The target is a DUF3227 domain-containing protein from a Candidatus Bathyarchaeota archaeon.

Target sequence: MLSENSHFVIEKLREIYESILYSSIGESAGRAVLLLLRRNLKRDPFIVLWEDPIAFHKALEKVLGVGARVLVRLLVNVLTESGLTINSDYFLELINRGAVEEIRSYLMKIADSHGKK

Starting nanobody, numbered sequentially along the chain: QVKLEESGGGSVQTGGSLRLTCAASGRTIENFVMGWFRQAPGKEREFVSGIGVFGVPMGYADSVKGRFTISRDNAKNTVDLQMNSLKPEDTAIYYCAARSVLRRGISPSDFQYWGQGTQVTVSS

The predicted pose of the binder on its target:
């Protein structure tokens, strides 16, 4: 269900993920990845990230191959420096196990830590 | 905290080459965008080149394209700037800087950690 709070979280996740993607492979390549994700998922990728993080991650792997895991590790490492207490291997394991509710809890914390007005 | 220390500066004749190295300590640079900036006398600090986390250059100032090459070595915790075909206009203090991947800009205000700078002087 998309509440007003969910829309806020989705937009903060978009900002964070785009910044990391652009800082990793450059803006042109990053924009191309986002277009491929949208075509693969047939929806806004960041709405899918929130609603079905497993589907998002699978699409990311299709587009980036092993680079998907590297990007997730970078995301977690940067956010751990901001105070989150999760390591990247654990987050990747949550994705592999399909632990949707726990993943969503961490996505909320990520958005909260960088969504302050 | 990331501490950044530049080396390799000095004096060189027009057409010469220098290689600047930025050595980082305190933290690894593997999760940072790294950049080189320069400041000539009487001018504002300007972007020279940047390099992304995966080692892909993120840009070069137009005045240095084709002459300067940025690279990074995460194992050594260093970033280099190879400067070829140097001109008197390249005379400046060169600064190494680090930026969070969560930021997007290439202006000085977007970079969080700075070295002390190294002088490069190119004579006629």
């Amino acid at each position: 269900m998309l509440s007003e709070n969910s829309h806020f979280v989705i937009e903060k996740l978009r900002e964070i993920y785009e910044s990391i993607l652009y800082s990793s492979i450059g803006e042109s390549a990053g924009r191309a990845v986002l277009l491929l994700l949208r075509r693969n998922l047939k929806r806004d990728p960041f709405i899918v990230l929130w609603e079905d993080p497993i589907a998002f991650h699978k699409a990311l792997e299709k587009v980036l191959g092993v680079g998907a895991r590297v990007l997730v590790r970078l995301l977690v490492n940067v956010l751990t420096e901001s105070g989150l207490t999760i390591n990247s291997d654990y987050f990747l394991e949550l994705i592999n196990r399909g632990a949707v509710e726990e993943i969503r809890s961490y996505l909320m914390k990520i958005a909260d830590s960088h969504g302050k007005k | 905290q990331v501490k950044l220390e530049e080396s390799g500066g000095g004096s060189v004749q027009t057409g010469g080459s220098l290689r600047l190295t930025c050595a980082a300590s305190g933290r690894t640079i593997e999760n940072f965008v790294m950049g080189w900036f320069r400041q000539a006398p009487g001018k504002e600090r300007e972007f020279v080149s940047g390099i992304g986390v995966f080692g892909v250059p993120m840009g070069y100032a137009d005045s240095v394209k084709g002459r300067f090459t940025i690279s990074r070595d995460n194992a050594k915790n260093t970033v280099d700037l190879q400067m070829n075909s140097l001109k008197p206009e390249d005379t400046a203090i060169y600064y190494c800087a680090a930026r969070s991947v969560l930021r997007r800009g290439i202006s000085p205000s977007d970079f969080q950690y700075w070295g002390q700078g190294t002088q490069v002087t190119v004579s006629s």

Every structure and effect described here comes from computational prediction, with nothing measured in a lab.

The first design makes the replacements N31K in CDR1 and L102M in CDR3, and predicted affinity decreases. Lys31 rests against target Asn77, whereas Asn31 lies on Leu74. Met102 keeps the leucine's contacts with target Ile20, Val78 and His114 and also reaches Ile16. Either replacement could be responsible, and the starting nanobody remains the baseline.

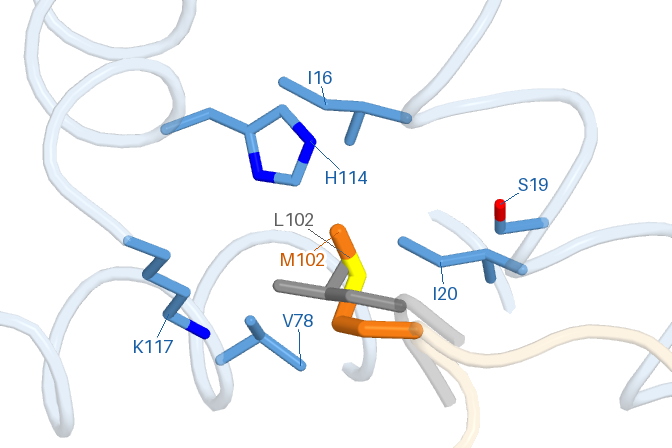
L102M is shown with the old side chain in gray, the new one in orange, and target residues including Ile16, Ile20, Val78 and His114 in blue. The close-ups each come from a single predicted structure, whose polar contacts are dashed; the description keeps to bonds found in a majority of the models.

L102F on its own is predicted to impair binding. The ring keeps target Ile20 and Val78, adds Ile16 and Leu79, and loses His114, while binder Asn31 gains contact with target Val78 and a hydrogen bond to Glu81. The added contacts bring no net benefit, perhaps because a rigid ring fits between these helices less comfortably than leucine.

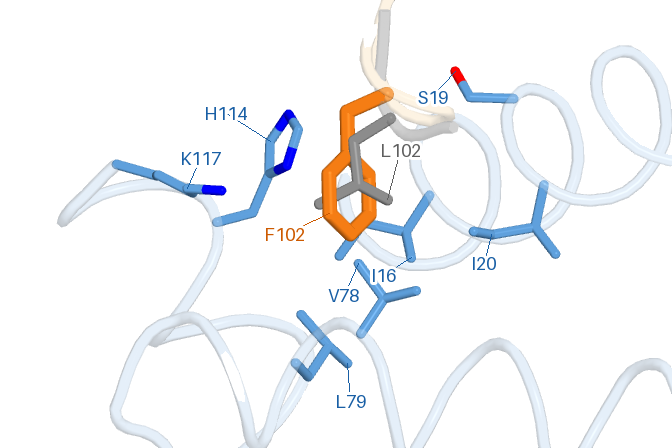
L102F is shown with target Ile16, Ile20, Val78, Leu79 and His114.

Pairing F54M in CDR2 with L102E leaves predicted affinity about the same. Phe54 lies against target Ser24, Ile25, Val70 and Leu71; Met54 keeps Ser24 and Val70 and forms a backbone-to-backbone hydrogen bond with Ser24. Glu102 gives up the leucine's nonpolar contacts and has a backbone hydrogen bond to target Ser19 instead. A gain at one site may offset a loss at the other, and the baseline stays as it is.

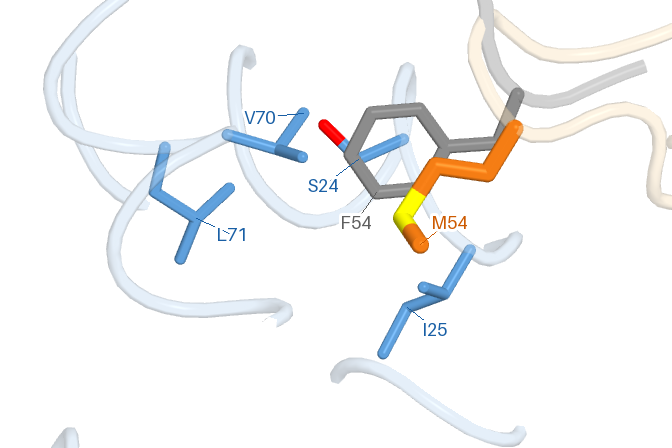
F54M appears beside target Ser24, Ile25, Val70 and Leu71.

With R104K in CDR3, predicted affinity decreases. Arg104 forms a salt bridge with target Glu18, hydrogen bonds to Ser19 and the Glu15 backbone, and lies against Tyr22. Lysine preserves the salt bridge but loses the hydrogen bonds and the tyrosine contact. Positive charge alone therefore seems insufficient: arginine's flat, branched tip can engage several partners at once.

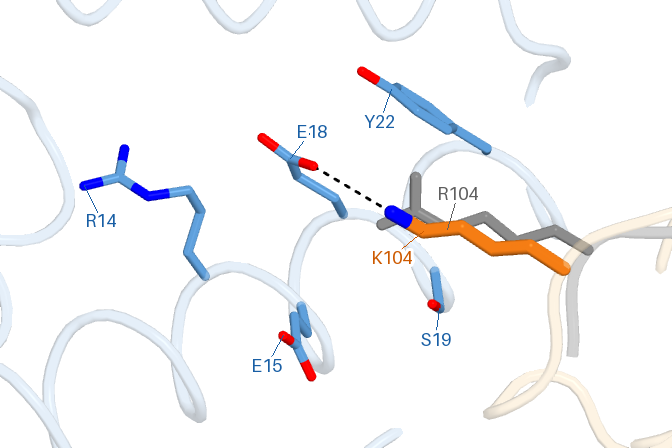
R104K is drawn with target Glu15, Glu18, Ser19 and Tyr22.

The design carrying R27I in CDR1 and M58R in CDR2 is predicted to impair binding severely. Isoleucine cannot make Arg27's salt bridge to target Glu81, and Arg58 puts a charge where methionine only grazes target Tyr22 and Ser23. The nanobody can no longer be placed reliably on the target, so both explanations remain conjecture.

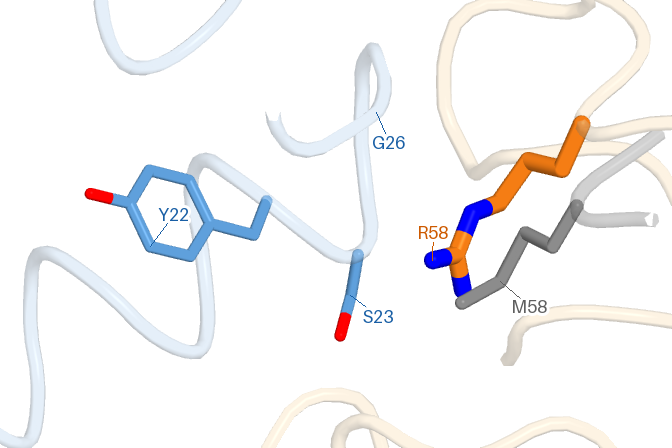
M58R is shown near target Tyr22, Ser23 and Gly26.

Combining N31G with L102F sharply decreases predicted affinity. No dependable complex emerges, so new contacts cannot be read. Because L102F alone costs less, Gly31 appears to add to the damage, possibly by removing the side chain that touches target Leu74 and making CDR1 more flexible.

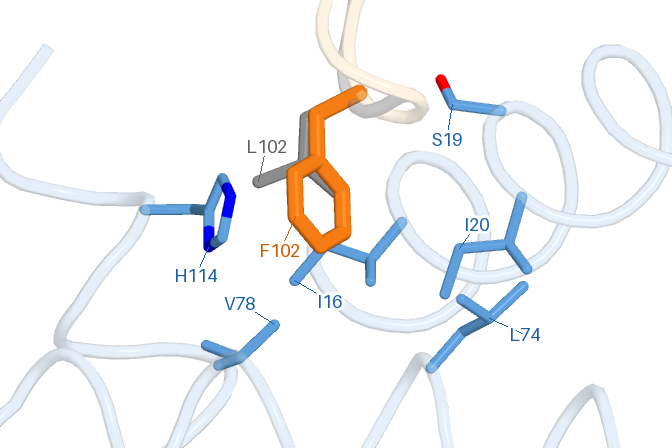
L102F appears with target Ile16, Ile20, Leu74, Val78 and His114.

N31V together with V56N in CDR2 also brings a large decrease in predicted affinity. In the baseline, Asn31 touches target Leu74, while Val56 has no persistent partner on the target. The new design's binding geometry is too uncertain to explain the loss or assign it to either replacement.

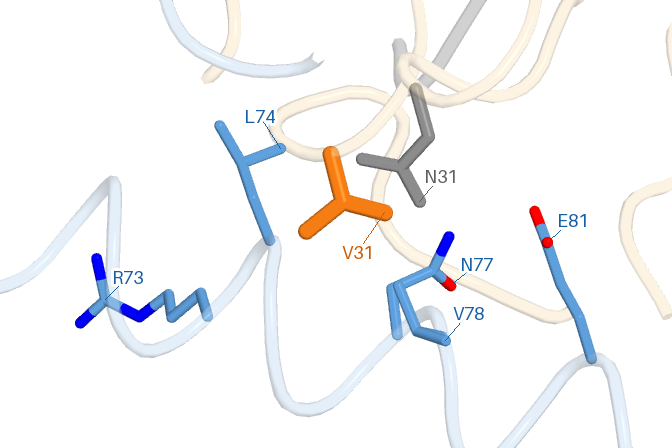
N31V is shown with target Arg73, Leu74, Asn77 and Glu81.

When N31I is combined with F54P, predicted affinity decreases. Ile31 meets target Asn77 and Glu81 instead of Leu74. Pro54 retains only target Ser24, giving up the phenylalanine's contacts with Ile25, Val70 and Leu71, and binder Arg104 sits less closely against target Glu18 and Ser19. Proline is probably too short to cover the nonpolar patch, although Ile31 may share the blame. The starting nanobody is still the baseline.

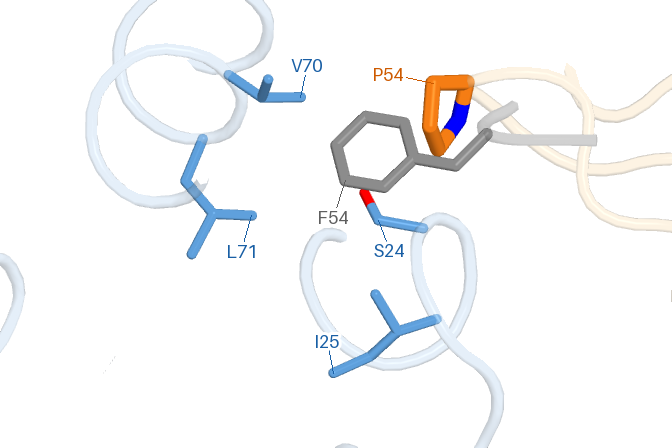
F54P is drawn with target Ser24, Ile25, Val70 and Leu71.

F32Y in CDR1 and F54M together are predicted to improve binding. Met54 again makes the backbone hydrogen bond with target Ser24, and here it fits against Ser24, Ile25, Gly67 and Val70. Binder residue 32 has no lasting target contact before or after, but its neighbors Glu30 and Asn31 gain hydrogen bonds to target Arg73, while binder Arg27 loses its salt bridge to target Glu81. Flexible methionine may let CDR2 settle closer, and Tyr32 may act through loop shape, though neither is tested alone. This design becomes the baseline.

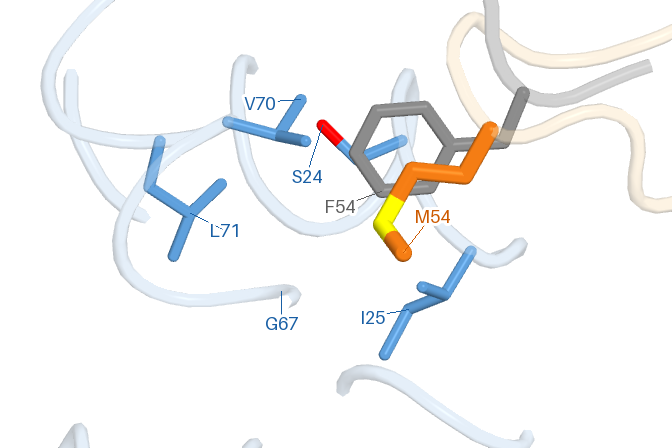
F54M is shown with target Ser24, Ile25, Gly67, Val70 and Leu71.

Adding L102M and R104D to this baseline greatly decreases predicted affinity. Met102 keeps the leucine's contacts with target Ile20 and Val78 and adds Ile16. Asp104 has no consistent partner, so the arginine's links to target Glu15, Glu18, Ser19 and Tyr22 all disappear. Aspartate is short and carries the same charge as Glu18, which makes it the likelier cause, especially as even lysine is unfavorable here. A contribution from Met102 cannot be excluded.

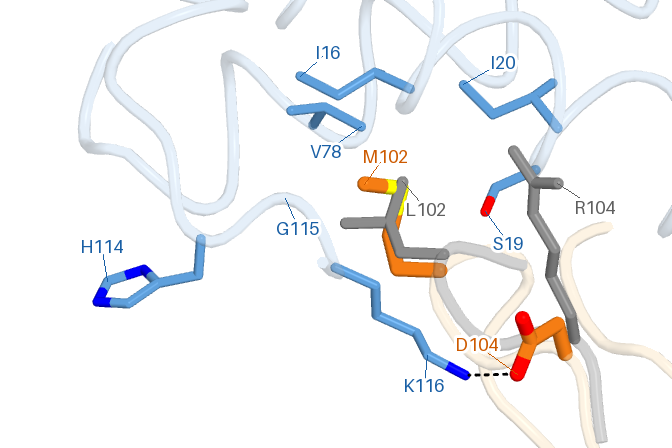
L102M and R104D appear with target Ile16, Ser19, Ile20, Val78 and His114.

With the single replacement N31Y, predicted affinity increases. Asn31 hydrogen bonds to target Arg73 and touches Leu74, whereas Tyr31 lies against Asn77. Next door, binder Glu30 exchanges its backbone hydrogen bond and close fit with target Arg73 for a salt bridge to the same residue. Reaching Asn77 is unlikely to be the whole explanation, since lysine and isoleucine also reach it in unfavorable paired designs. The broad ring may suit the helix surface better, or help position the rest of CDR1. Tyr31 joins Tyr32 and Met54 in the baseline.

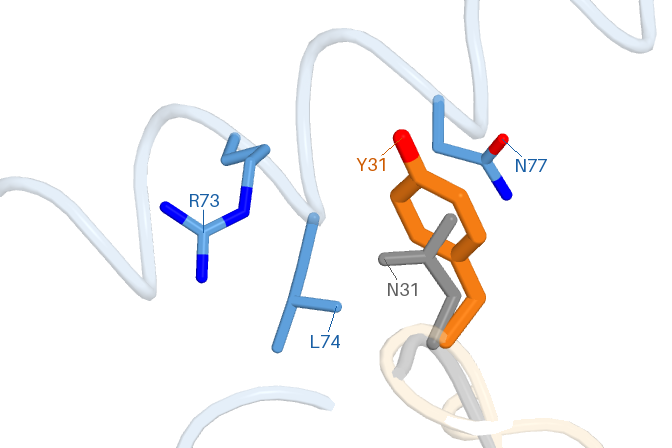
N31Y is shown beside target Arg73, Leu74 and Asn77.

The replacements Y31T and L102V are predicted to impair binding substantially. Thr31 touches target Leu74 and hydrogen bonds to Asn77, and binder Tyr32 gains a hydrogen bond to target Glu81. Val102 keeps target Ile20 and adds a backbone hydrogen bond to Ser19, but no longer reaches Val78 or His114. Binder Met54 also comes away from target Ile25, Gly67 and Val70. The new hydrogen bonds apparently do not make up for the lost nonpolar contact, though the effects of the two smaller side chains cannot be separated.

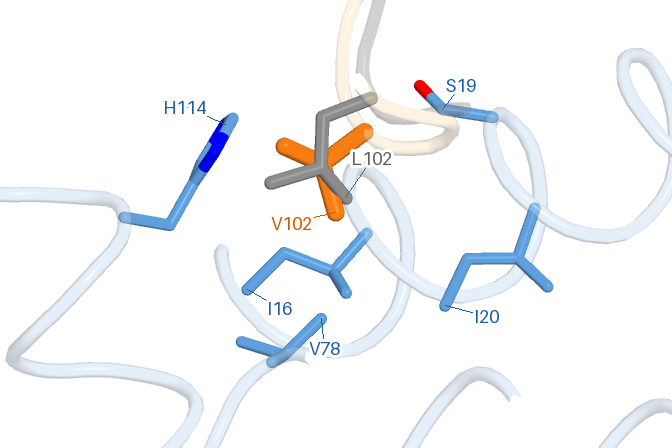
L102V is drawn with target Ile16, Ser19, Ile20, Val78 and His114.

For R99G with V101P, both in CDR3, predicted affinity decreases steeply. In the baseline, Arg99 hydrogen bonds to target Ser23, and Val101 lies against target Ile20, Ser23 and Leu74 while making a backbone hydrogen bond to Ser23. Glycine has no side chain to offer, and proline restricts the backbone and lacks an amide hydrogen. Disruption around Ser23 is therefore plausible, but the modelled complex is too uncertain to confirm it.

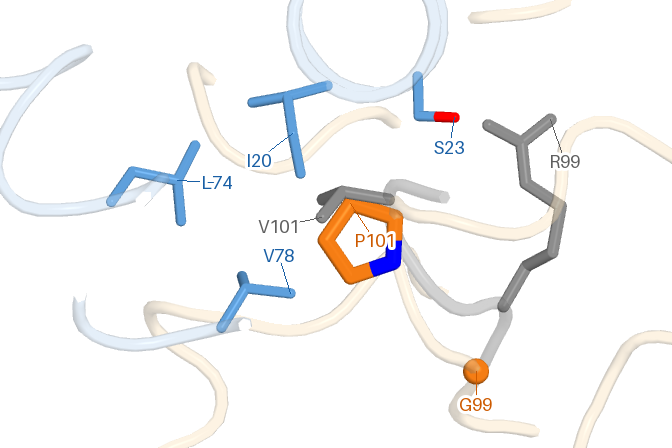
V101P and R99G are shown with target Ile20, Ser23, Leu74 and Val78.

A design with Y31G and S100G is predicted to impair binding. Gly31 loses the tyrosine's contact with target Asn77 and only brushes Leu74. Binder position 100 makes marginal contact with target Ser23 as either serine or glycine. The missing ring is the most visible difference, although added flexibility in either loop could also matter. The baseline keeps Tyr31 and Ser100.

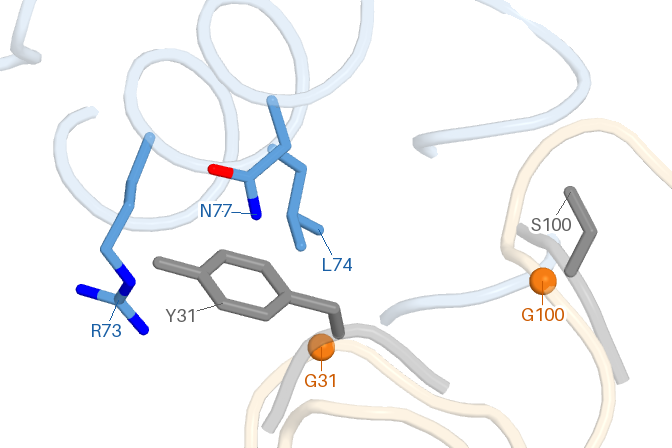
Y31G and S100G appear with target Arg73, Leu74 and Asn77.

E30F in CDR1 together with G52F in CDR2 increases predicted affinity. Phe30 trades the glutamate's salt bridge with target Arg73 for close contact with Val70, Arg73 and Leu74. Gly52 only skims target Ser23 and Ser24, whereas Phe52 spreads along the stretch from Tyr22 to Gly26. Binder Val53 gains contact with target Ser24, while binder Val56 and Met58 lose touch with target Ile25 and Ser23, respectively, and binder Arg104 loses its hydrogen bond to the target Glu15 backbone. Both rings seem to cover previously underused surface, but neither can be credited alone. Both replacements enter the baseline.

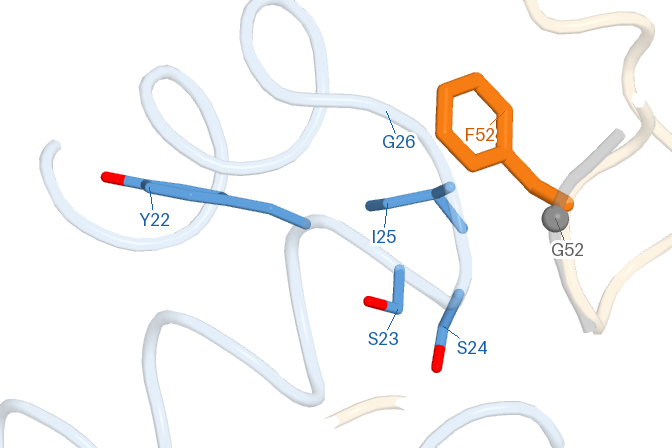
G52F is shown with target Tyr22, Ser23, Ser24, Ile25 and Gly26.

With F30L and V53Y, predicted affinity decreases by a large margin. Leucine offers less surface than the Phe30 ring that meets target Val70, Arg73 and Leu74. Val53 fits against target Ser24 and Leu74 and shares a backbone-to-backbone hydrogen bond with Ser23, so a bulky tyrosine might push the chains apart. The design has no reliable placement from which to check either idea, and neither replacement is kept.

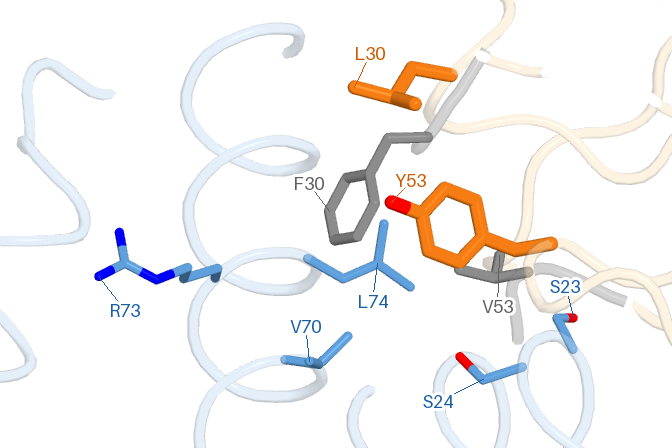
V53Y and F30L are drawn with target Ser23, Ser24, Val70, Arg73 and Leu74.

The best design overall carries E30F, N31Y, F32Y, G52F and F54M. Its predicted affinity is far higher than that of the starting nanobody, and its interface is modelled with confidence.

Final sequence: QVKLEESGGGSVQTGGSLRLTCAASGRTIFYYVMGWFRQAPGKEREFVSGIFVMGVPMGYADSVKGRFTISRDNAKNTVDLQMNSLKPEDTAIYYCAARSVLRRGISPSDFQYWGQGTQVTVSS

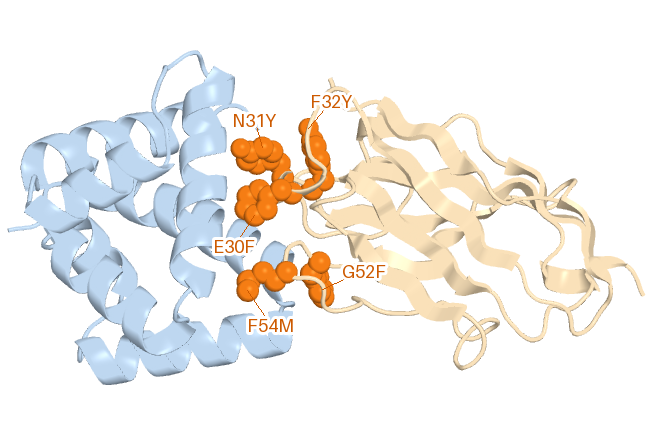
The whole final complex is shown with the target in pale blue, the binder in pale orange, and the side chains that differ from the start as orange spheres.

The predictions favor a binder that surrounds target Ser23 and Ser24 with hydrogen bonds and covers the nonpolar surface beside them. Binder Arg99 and the backbones of Val53, Val101 and Arg103 bond to target Ser23, and the Met54 backbone bonds to target Ser24. Around this center, the preferred design has aromatic side chains at binder positions 30, 31 and 52: Phe30 on target Val70, Arg73 and Leu74, Tyr31 on Asn77, and Phe52 along Tyr22 to Gly26. Of these, only Tyr31 is tested alone. Position 54 appears to suit a nonpolar side chain long enough to reach target Ile25 and Val70, with methionine favored alongside Tyr32.

In CDR3, the predictions favor leucine at 102, against target Ile20 and Val78, and arginine at 104, against target Glu18, Ser19 and Tyr22. In CDR1, Arg27 supplies polar links to target Asn77 and Glu81. The clearest replacements to avoid are L102F and R104K, each predicted to impair binding by itself. Paired designs add less certain warnings against an acid at 104, glycine at 31, 99 or 100, proline at 54 or 101, a shorter side chain at 102, and a bulky ring at 53.